The target is a YcgL domain-containing protein from Actinomycetota, and the stretch used here may be only one domain of it. The binder is a nanobody, a single antibody domain that reaches its target mainly through three loops, CDR1, CDR2 and CDR3. Nothing here comes from a laboratory: the structures are computed, and each effect is called from how favorably a structure prediction model rates the interface.

Target sequence: MDRPSAFVHYRFIGDKRTQQVYDLDEVADEDAMAVVLDELMGSERFLCFGPDTLAEARNRGYRLRRV
Starting nanobody: QVQLQESGGGLVQAGGSLRLSCAASGSTISNYDMGWYRQAPGKEREFVAGIEDDGRINYADSVKGRFTISRDNAKNTVYLQMNSLKPEDTAVYYCAVNVPVPIPSGRGGATAKHYWGQGTQVTVSS

Residues are numbered sequentially along each chain. The modelled site on the target is mixed. K16, R45 and R60 supply positive charge, with E56 as a negative neighbor. F46, L47 and C48 form a greasy strand, and Y10 and Y62 add aromatic rings that can also hydrogen bond. In the starting design, CDR1 and CDR2 face much of the charge, while CDR3 lies along the greasy strand and Y10. Each candidate below changes the template, the best design so far, and replaces it only if the prediction improves.

What happens to CDR3 with A110S + H114Y? The pair is predicted to be strongly harmful. In the template, the binder's A110 rests on target F46, and H114 both hydrogen bonds to and packs against Y10. With the pair in place, the model finds no reliable placement. Serine is more polar than alanine, which may suit greasy F46 less well, but the two changes can't be separated.

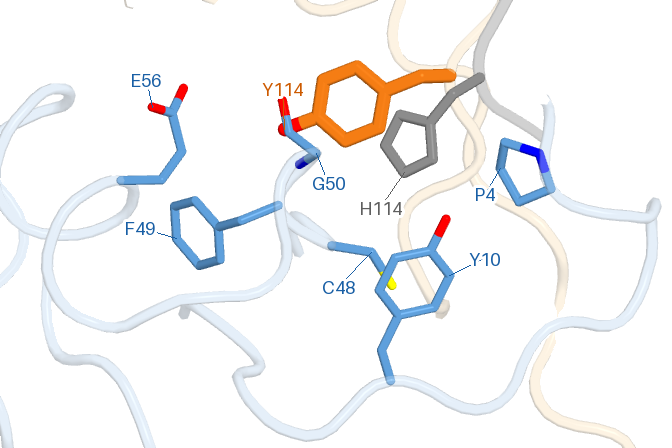
Close-up of H114Y laid onto the template's pose, with the old side chain in gray, the new one in orange and target residues including Y10, C48 and F49 in blue. Here and below, any dashes link polar atoms that lie close in one sampled model; the description keeps to bonds found in a majority of the models.

Now one substitution in CDR2 and one in CDR3: how does N58Y + N98I fare? It is predicted to do strong harm. N58 lies against target R60, while N98 touches L47 and hydrogen bonds to the backbone of C48. Isoleucine's side chain cannot make that hydrogen bond, a plausible part of the loss, though tyrosine's bulk at 58 could matter as well.

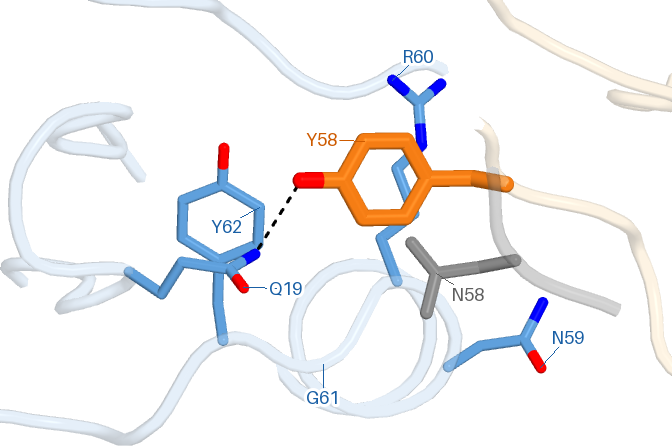
Close-up of N58Y, with target residues N59, R60, G61 and Y62 among those drawn.

D53 sits in CDR2, facing target K16 and R45. What if it becomes tyrosine, D53Y? This single substitution is predicted to be strongly harmful. The aspartate forms salt bridges with both basic residues, and tyrosine has no negative charge to offer them. That loss is the likely reason the model can no longer place the binder with confidence.

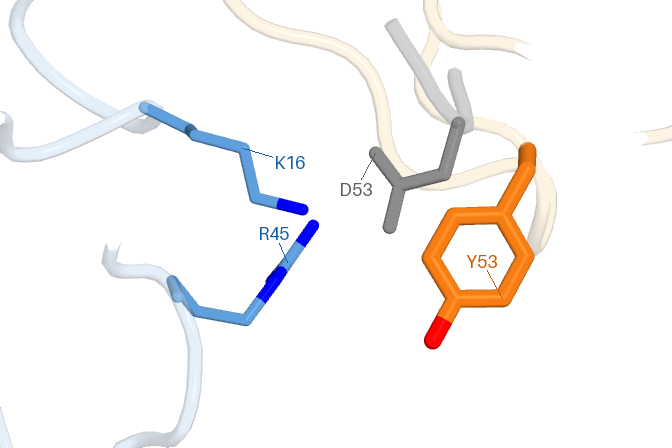
Close-up of D53Y beside target residues K16 and R45.

How much can hang on the asparagine at 58 alone? N58T tests it without a partner, and the prediction is again strongly harmful. N58 packs against target R60, and with threonine the confident pose disappears. Threonine is a little smaller and lacks the amide group, so it may fill this spot less well, although one modest contact hardly accounts for so large an effect.

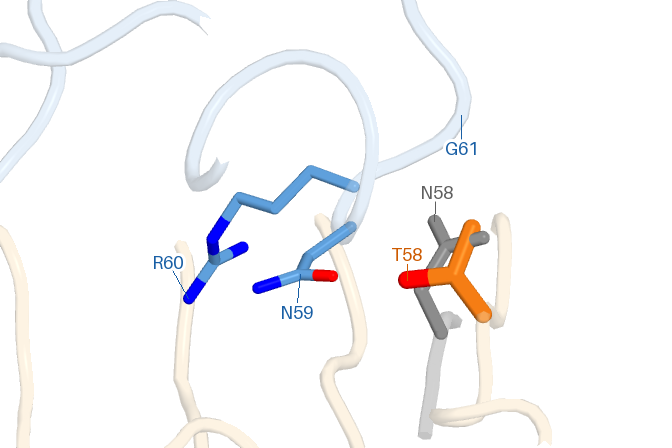
Close-up of N58T, with target residues N59, R60 and G61 drawn.

Glutamine is nearly the same size as glutamate but carries no charge. What does E52Q do when joined by G106R in CDR3? Together they are predicted to be strongly harmful. E52 hydrogen bonds to and packs on target Y62, while G106 only grazes L37 and D38. Losing the charge at 52 may hurt, but so may a long arginine where there was no side chain, and the pair leaves this open.

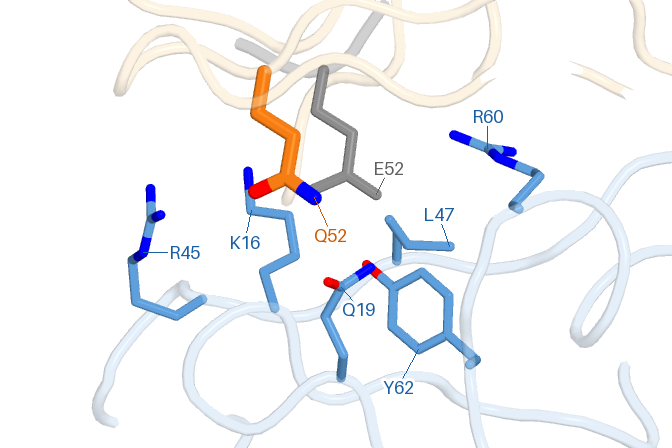
Close-up of E52Q, with target residues R45, R60 and Y62 among those drawn.

Suppose the charge at 53 is reversed, not just removed: D53R + G106H. The outcome is predicted to be strongly harmful. Arginine at 53 would put positive charge beside K16 and R45, where the template's aspartate makes salt bridges. Repulsion is a reasonable inference, and it agrees with the result for D53Y, though histidine at 106 may contribute.

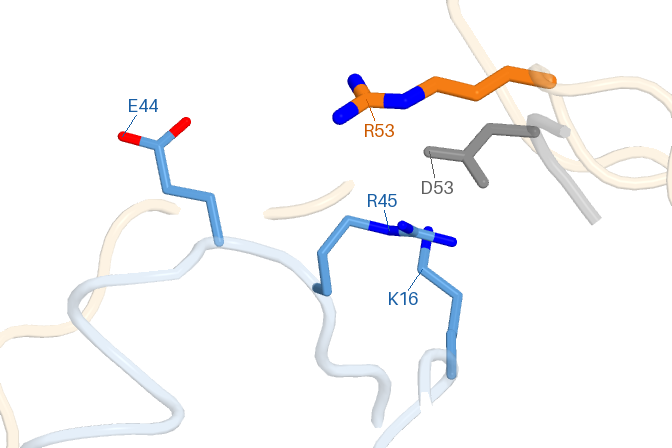
Close-up of D53R beside target residues K16, E44 and R45.

Can CDR3 accept one extra methyl group, as in G109A? The prediction is harmful, though less severely so than for the candidates above. G109 lies at the fringe of the site, lightly touching target L24, L37 and M41. Alanine instead brushes S5 and A6, and elsewhere the binder's E52 stops packing on Y62. The added bulk may disturb the loop, but these small shifts don't fully explain the drop.

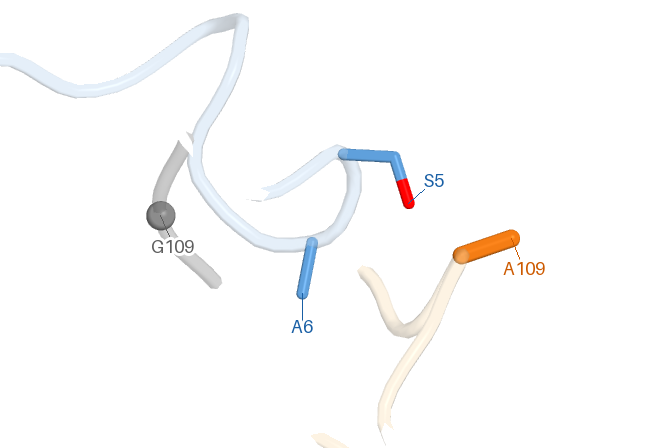
Close-up of G109A, the old binder laid onto the new pose, with target residues S5 and A6 drawn.

Back in CDR2, what comes of G50R + E52L? This candidate is predicted to be strongly harmful. G50 just touches target R60, so arginine there brings like charges together. Leucine at 52, meanwhile, cannot keep the hydrogen bond that E52 makes to Y62. Either change could plausibly cost binding in the model, and the pair doesn't say which matters more.

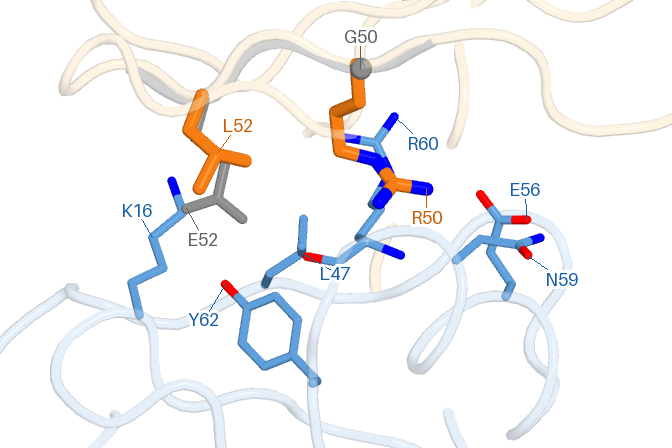
Close-up of G50R and E52L laid onto the template's pose, with target residues E56, R60 and Y62 among those drawn.

Next, a slightly longer acid in CDR2 and a more polar residue in CDR3: what does D54E + P102T do? It is predicted to be helpful, and both substitutions join the template. D54 only grazes target R45, whereas E54 packs on it and forms a salt bridge. Glutamate's extra length probably helps it reach. Against that, T102 has less contact with F46 than P102 had, and E52 no longer packs on Y62. The new salt bridge is an attractive explanation, but the pair was never split.

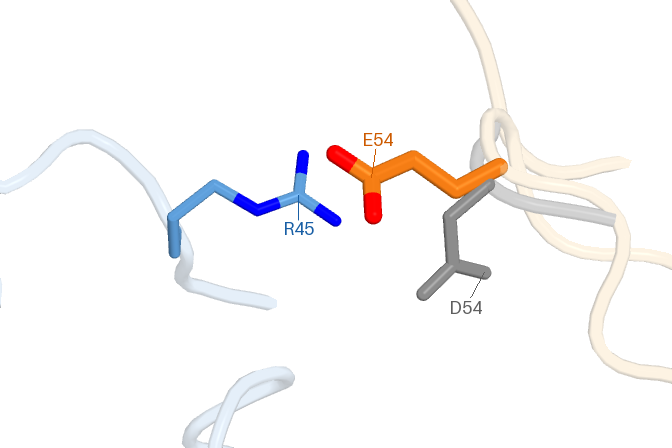
Close-up of D54E beside target residue R45.

What if the neighboring V101, which has no steady contact with the target, becomes proline? V101P is predicted to be helpful, and it too is carried forward. P101 packs on target A6 and F46, and T111 gains contact with H9. There is a price: N98 loses its hydrogen bond to the backbone of C48, and A110 leaves F46. Proline's rigidity may favor a loop shape that suits this surface.

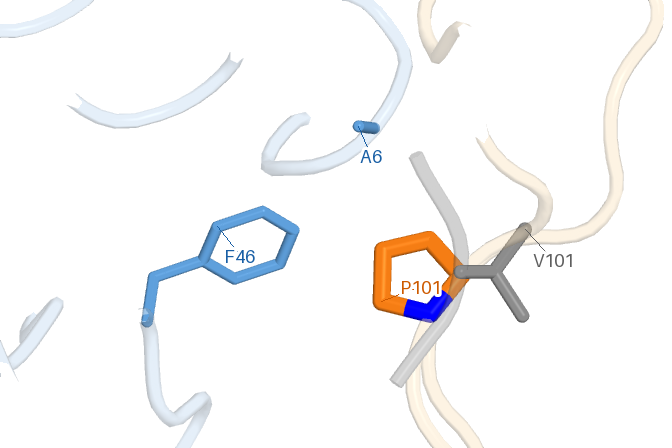
Close-up of V101P beside target residues A6 and F46.

With that template, does CDR2 tolerate I51D + R56L? The model predicts strong harm. I51 only skims target R60, but R56 packs on Q19 and hydrogen bonds to the backbone of R60 and G61. Leucine's side chain cannot form those hydrogen bonds, which may explain part of the collapse. The new charge at 51 may explain the rest.

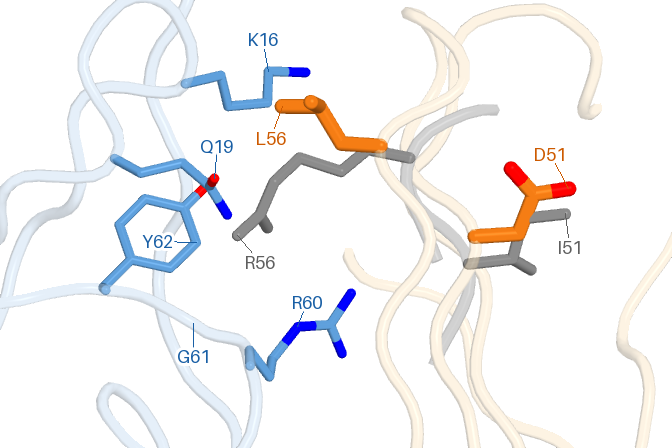
Close-up of I51D and R56L, with target residues Q19, R60 and G61 among those drawn.

Is any greasy residue good enough at 101? P101L asks directly, and is predicted to be strongly harmful. The pose shifts and L101 keeps no steady contact, giving up A6 and F46, while T111 loses H9. Some contacts actually appear: N98 hydrogen bonds to the backbone of C48 again, A110 returns to F46, and H114 hydrogen bonds to the backbone of G50. They don't make up the difference, which suggests that proline's shape matters here, not greasiness alone.

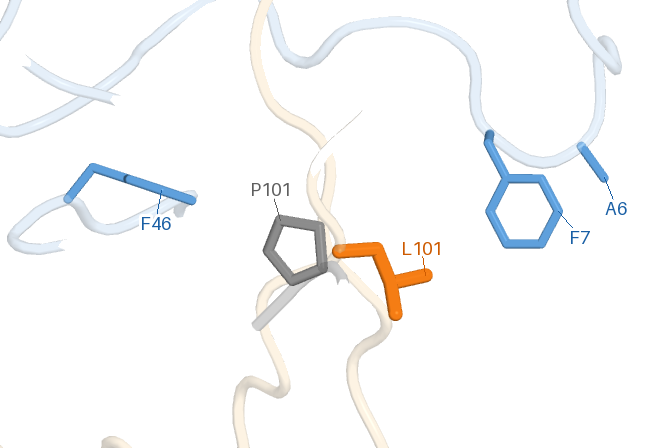
Close-up of P101L, with target residues A6, F7 and F46 drawn.

A112 sits in CDR3 against target Y10 and C48, and its backbone hydrogen bonds to Y10. What does a larger greasy side chain do there, as in A112L? It is predicted to be strongly harmful, with no dependable placement left. Leucine is no less greasy than alanine, so its size is the likelier problem.

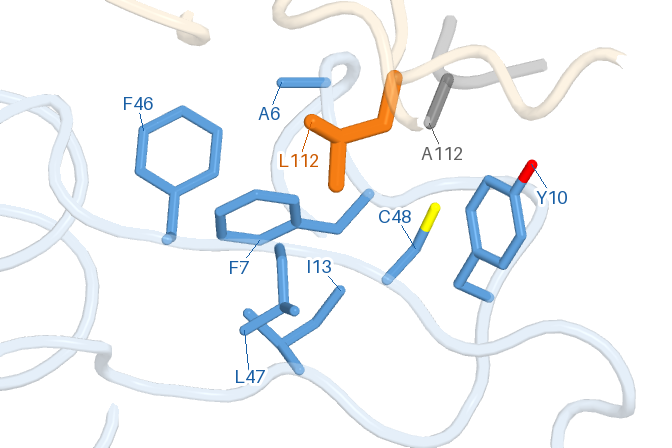
Close-up of A112L, with target residues Y10, L47 and C48 among those drawn.

Could an aromatic ring at 52 and an acid at 58 serve CDR2 better, as E52F + N58D? The pair is predicted to be strongly harmful. F52 has no side-chain group to replace E52's hydrogen bond to target Y62. D58 should, on charge alone, suit R60, yet the candidate still fails, so attraction on paper isn't enough. Which substitution does more damage is unknown.

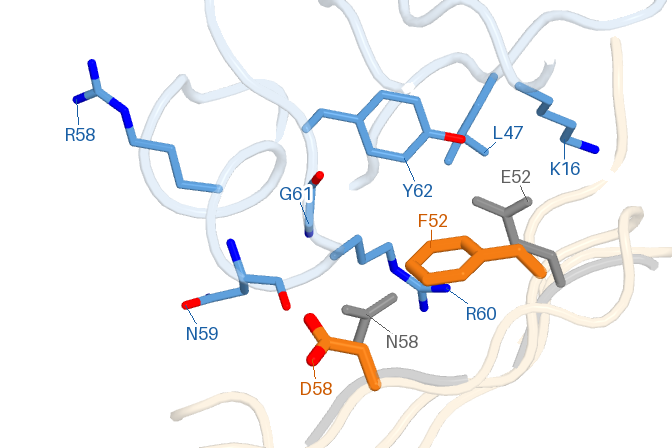
Close-up of E52F and N58D laid onto the template's pose, with target residues R60, G61 and Y62 among those drawn.

Return to 112, now with a polar, charged residue: A112D. This is predicted to be harmful, but less drastically than leucine. The backbone hydrogen bond to Y10 survives and the aspartate side chain adds another, while P101 reaches C48 and A110 reaches A6. In exchange, 112 itself loses C48, N98 leaves L47, T111 leaves H9 and H114 no longer packs on Y10. Aspartate is also bigger than alanine, so a tight fit again seems a fair inference.

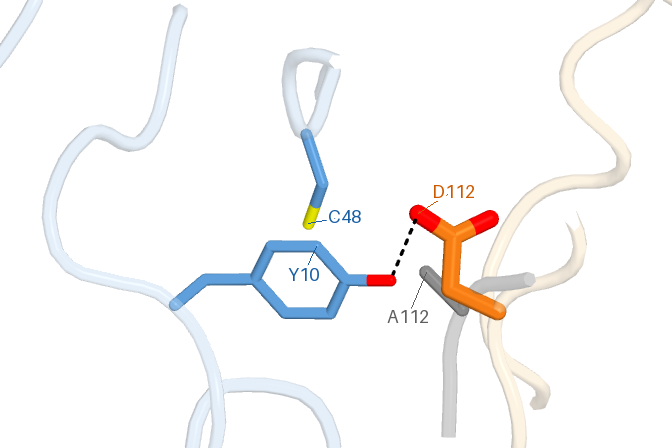
Close-up of A112D beside target residues Y10 and C48.

R107 is at the edge of CDR3, just touching target S5. What does R107F change? The prediction is strongly harmful. F107 finds no steady contact and H114 loses its hydrogen bond to Y10, although P101 gains C48. Swapping a charged side chain for a greasy one with nothing to rest on may be unfavorable, but the contacts explain only part of so large a drop.

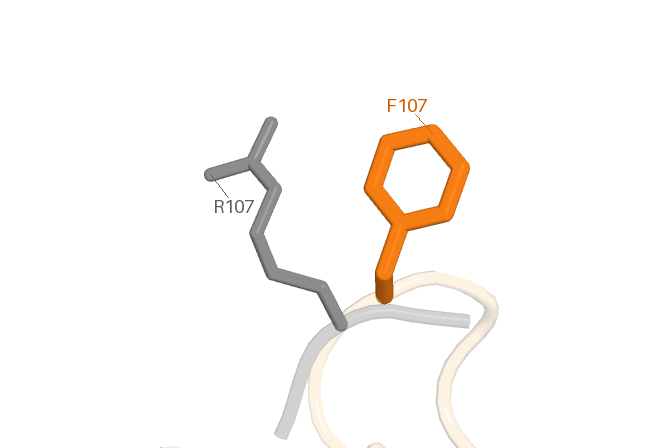
Close-up of R107F, the old binder laid onto the new pose, with no target residue close enough to be drawn.

Finally, glutamine at 52 has a different partner: E52Q + K113Q. The candidate is predicted to be strongly harmful. E52 hydrogen bonds to target Y62, and K113 only brushes Y10. Both substitutions remove a charge while keeping a polar side chain. The loss at 52 fits the earlier pairs, but neither change is tested alone.

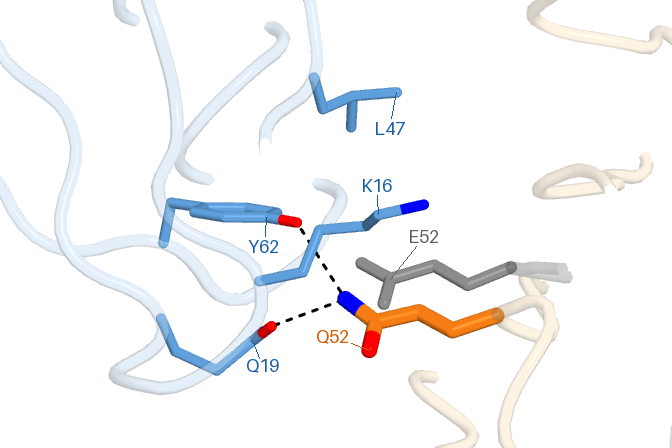
Close-up of E52Q, with target residues K16, Q19, L47 and Y62 drawn.

The best design is therefore the template carrying D54E, P102T and V101P, which together are predicted to be strongly helpful relative to the start. Whether it binds in reality is unknown.

Final nanobody: QVQLQESGGGLVQAGGSLRLSCAASGSTISNYDMGWYRQAPGKEREFVAGIEDEGRINYADSVKGRFTISRDNAKNTVYLQMNSLKPEDTAVYYCAVNVPPTIPSGRGGATAKHYWGQGTQVTVSS

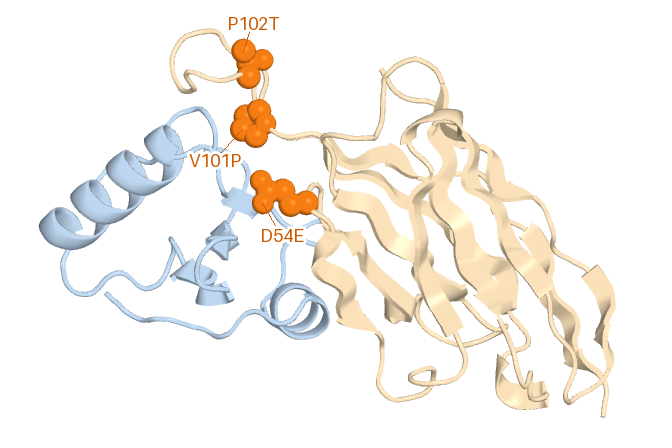
The whole final complex, with the target in pale blue, the binder in pale orange and the side chains that differ from the start as orange spheres.

What does this target want from a binder? First, the predictions favor negative charge facing its basic patch. D53 pairs with K16 and R45, and neither tyrosine nor arginine replaces it, although arginine came with a partner. E54 adds a salt bridge to R45, and D33 in CDR1, never varied, makes one to K16. An acid is not welcome everywhere, however: aspartate at 58 fails in a pair despite lying near R60.

Second, they favor keeping polar side chains along CDR2. N58 looks particular, since threonine alone is strongly harmful, and tyrosine and aspartate fail in combination. E52 and R56 hydrogen bond to the target and look worth keeping, but every change to them came with a partner, so that advice is tentative.

Third, CDR3 needs the right shape as much as the right chemistry. Proline is favored at 101 over both valine and leucine, against A6 and F46. Position 112, next to Y10 and C48, favors a small alanine over leucine or aspartate, and glycine is favored over alanine at 109. H114 holds Y10 in the model, though its only test was paired. What to avoid, then, is positive charge near K16, R45 and R60, added bulk where CDR3 fits closely, and a greasy residue at 107, where it finds nothing to rest on.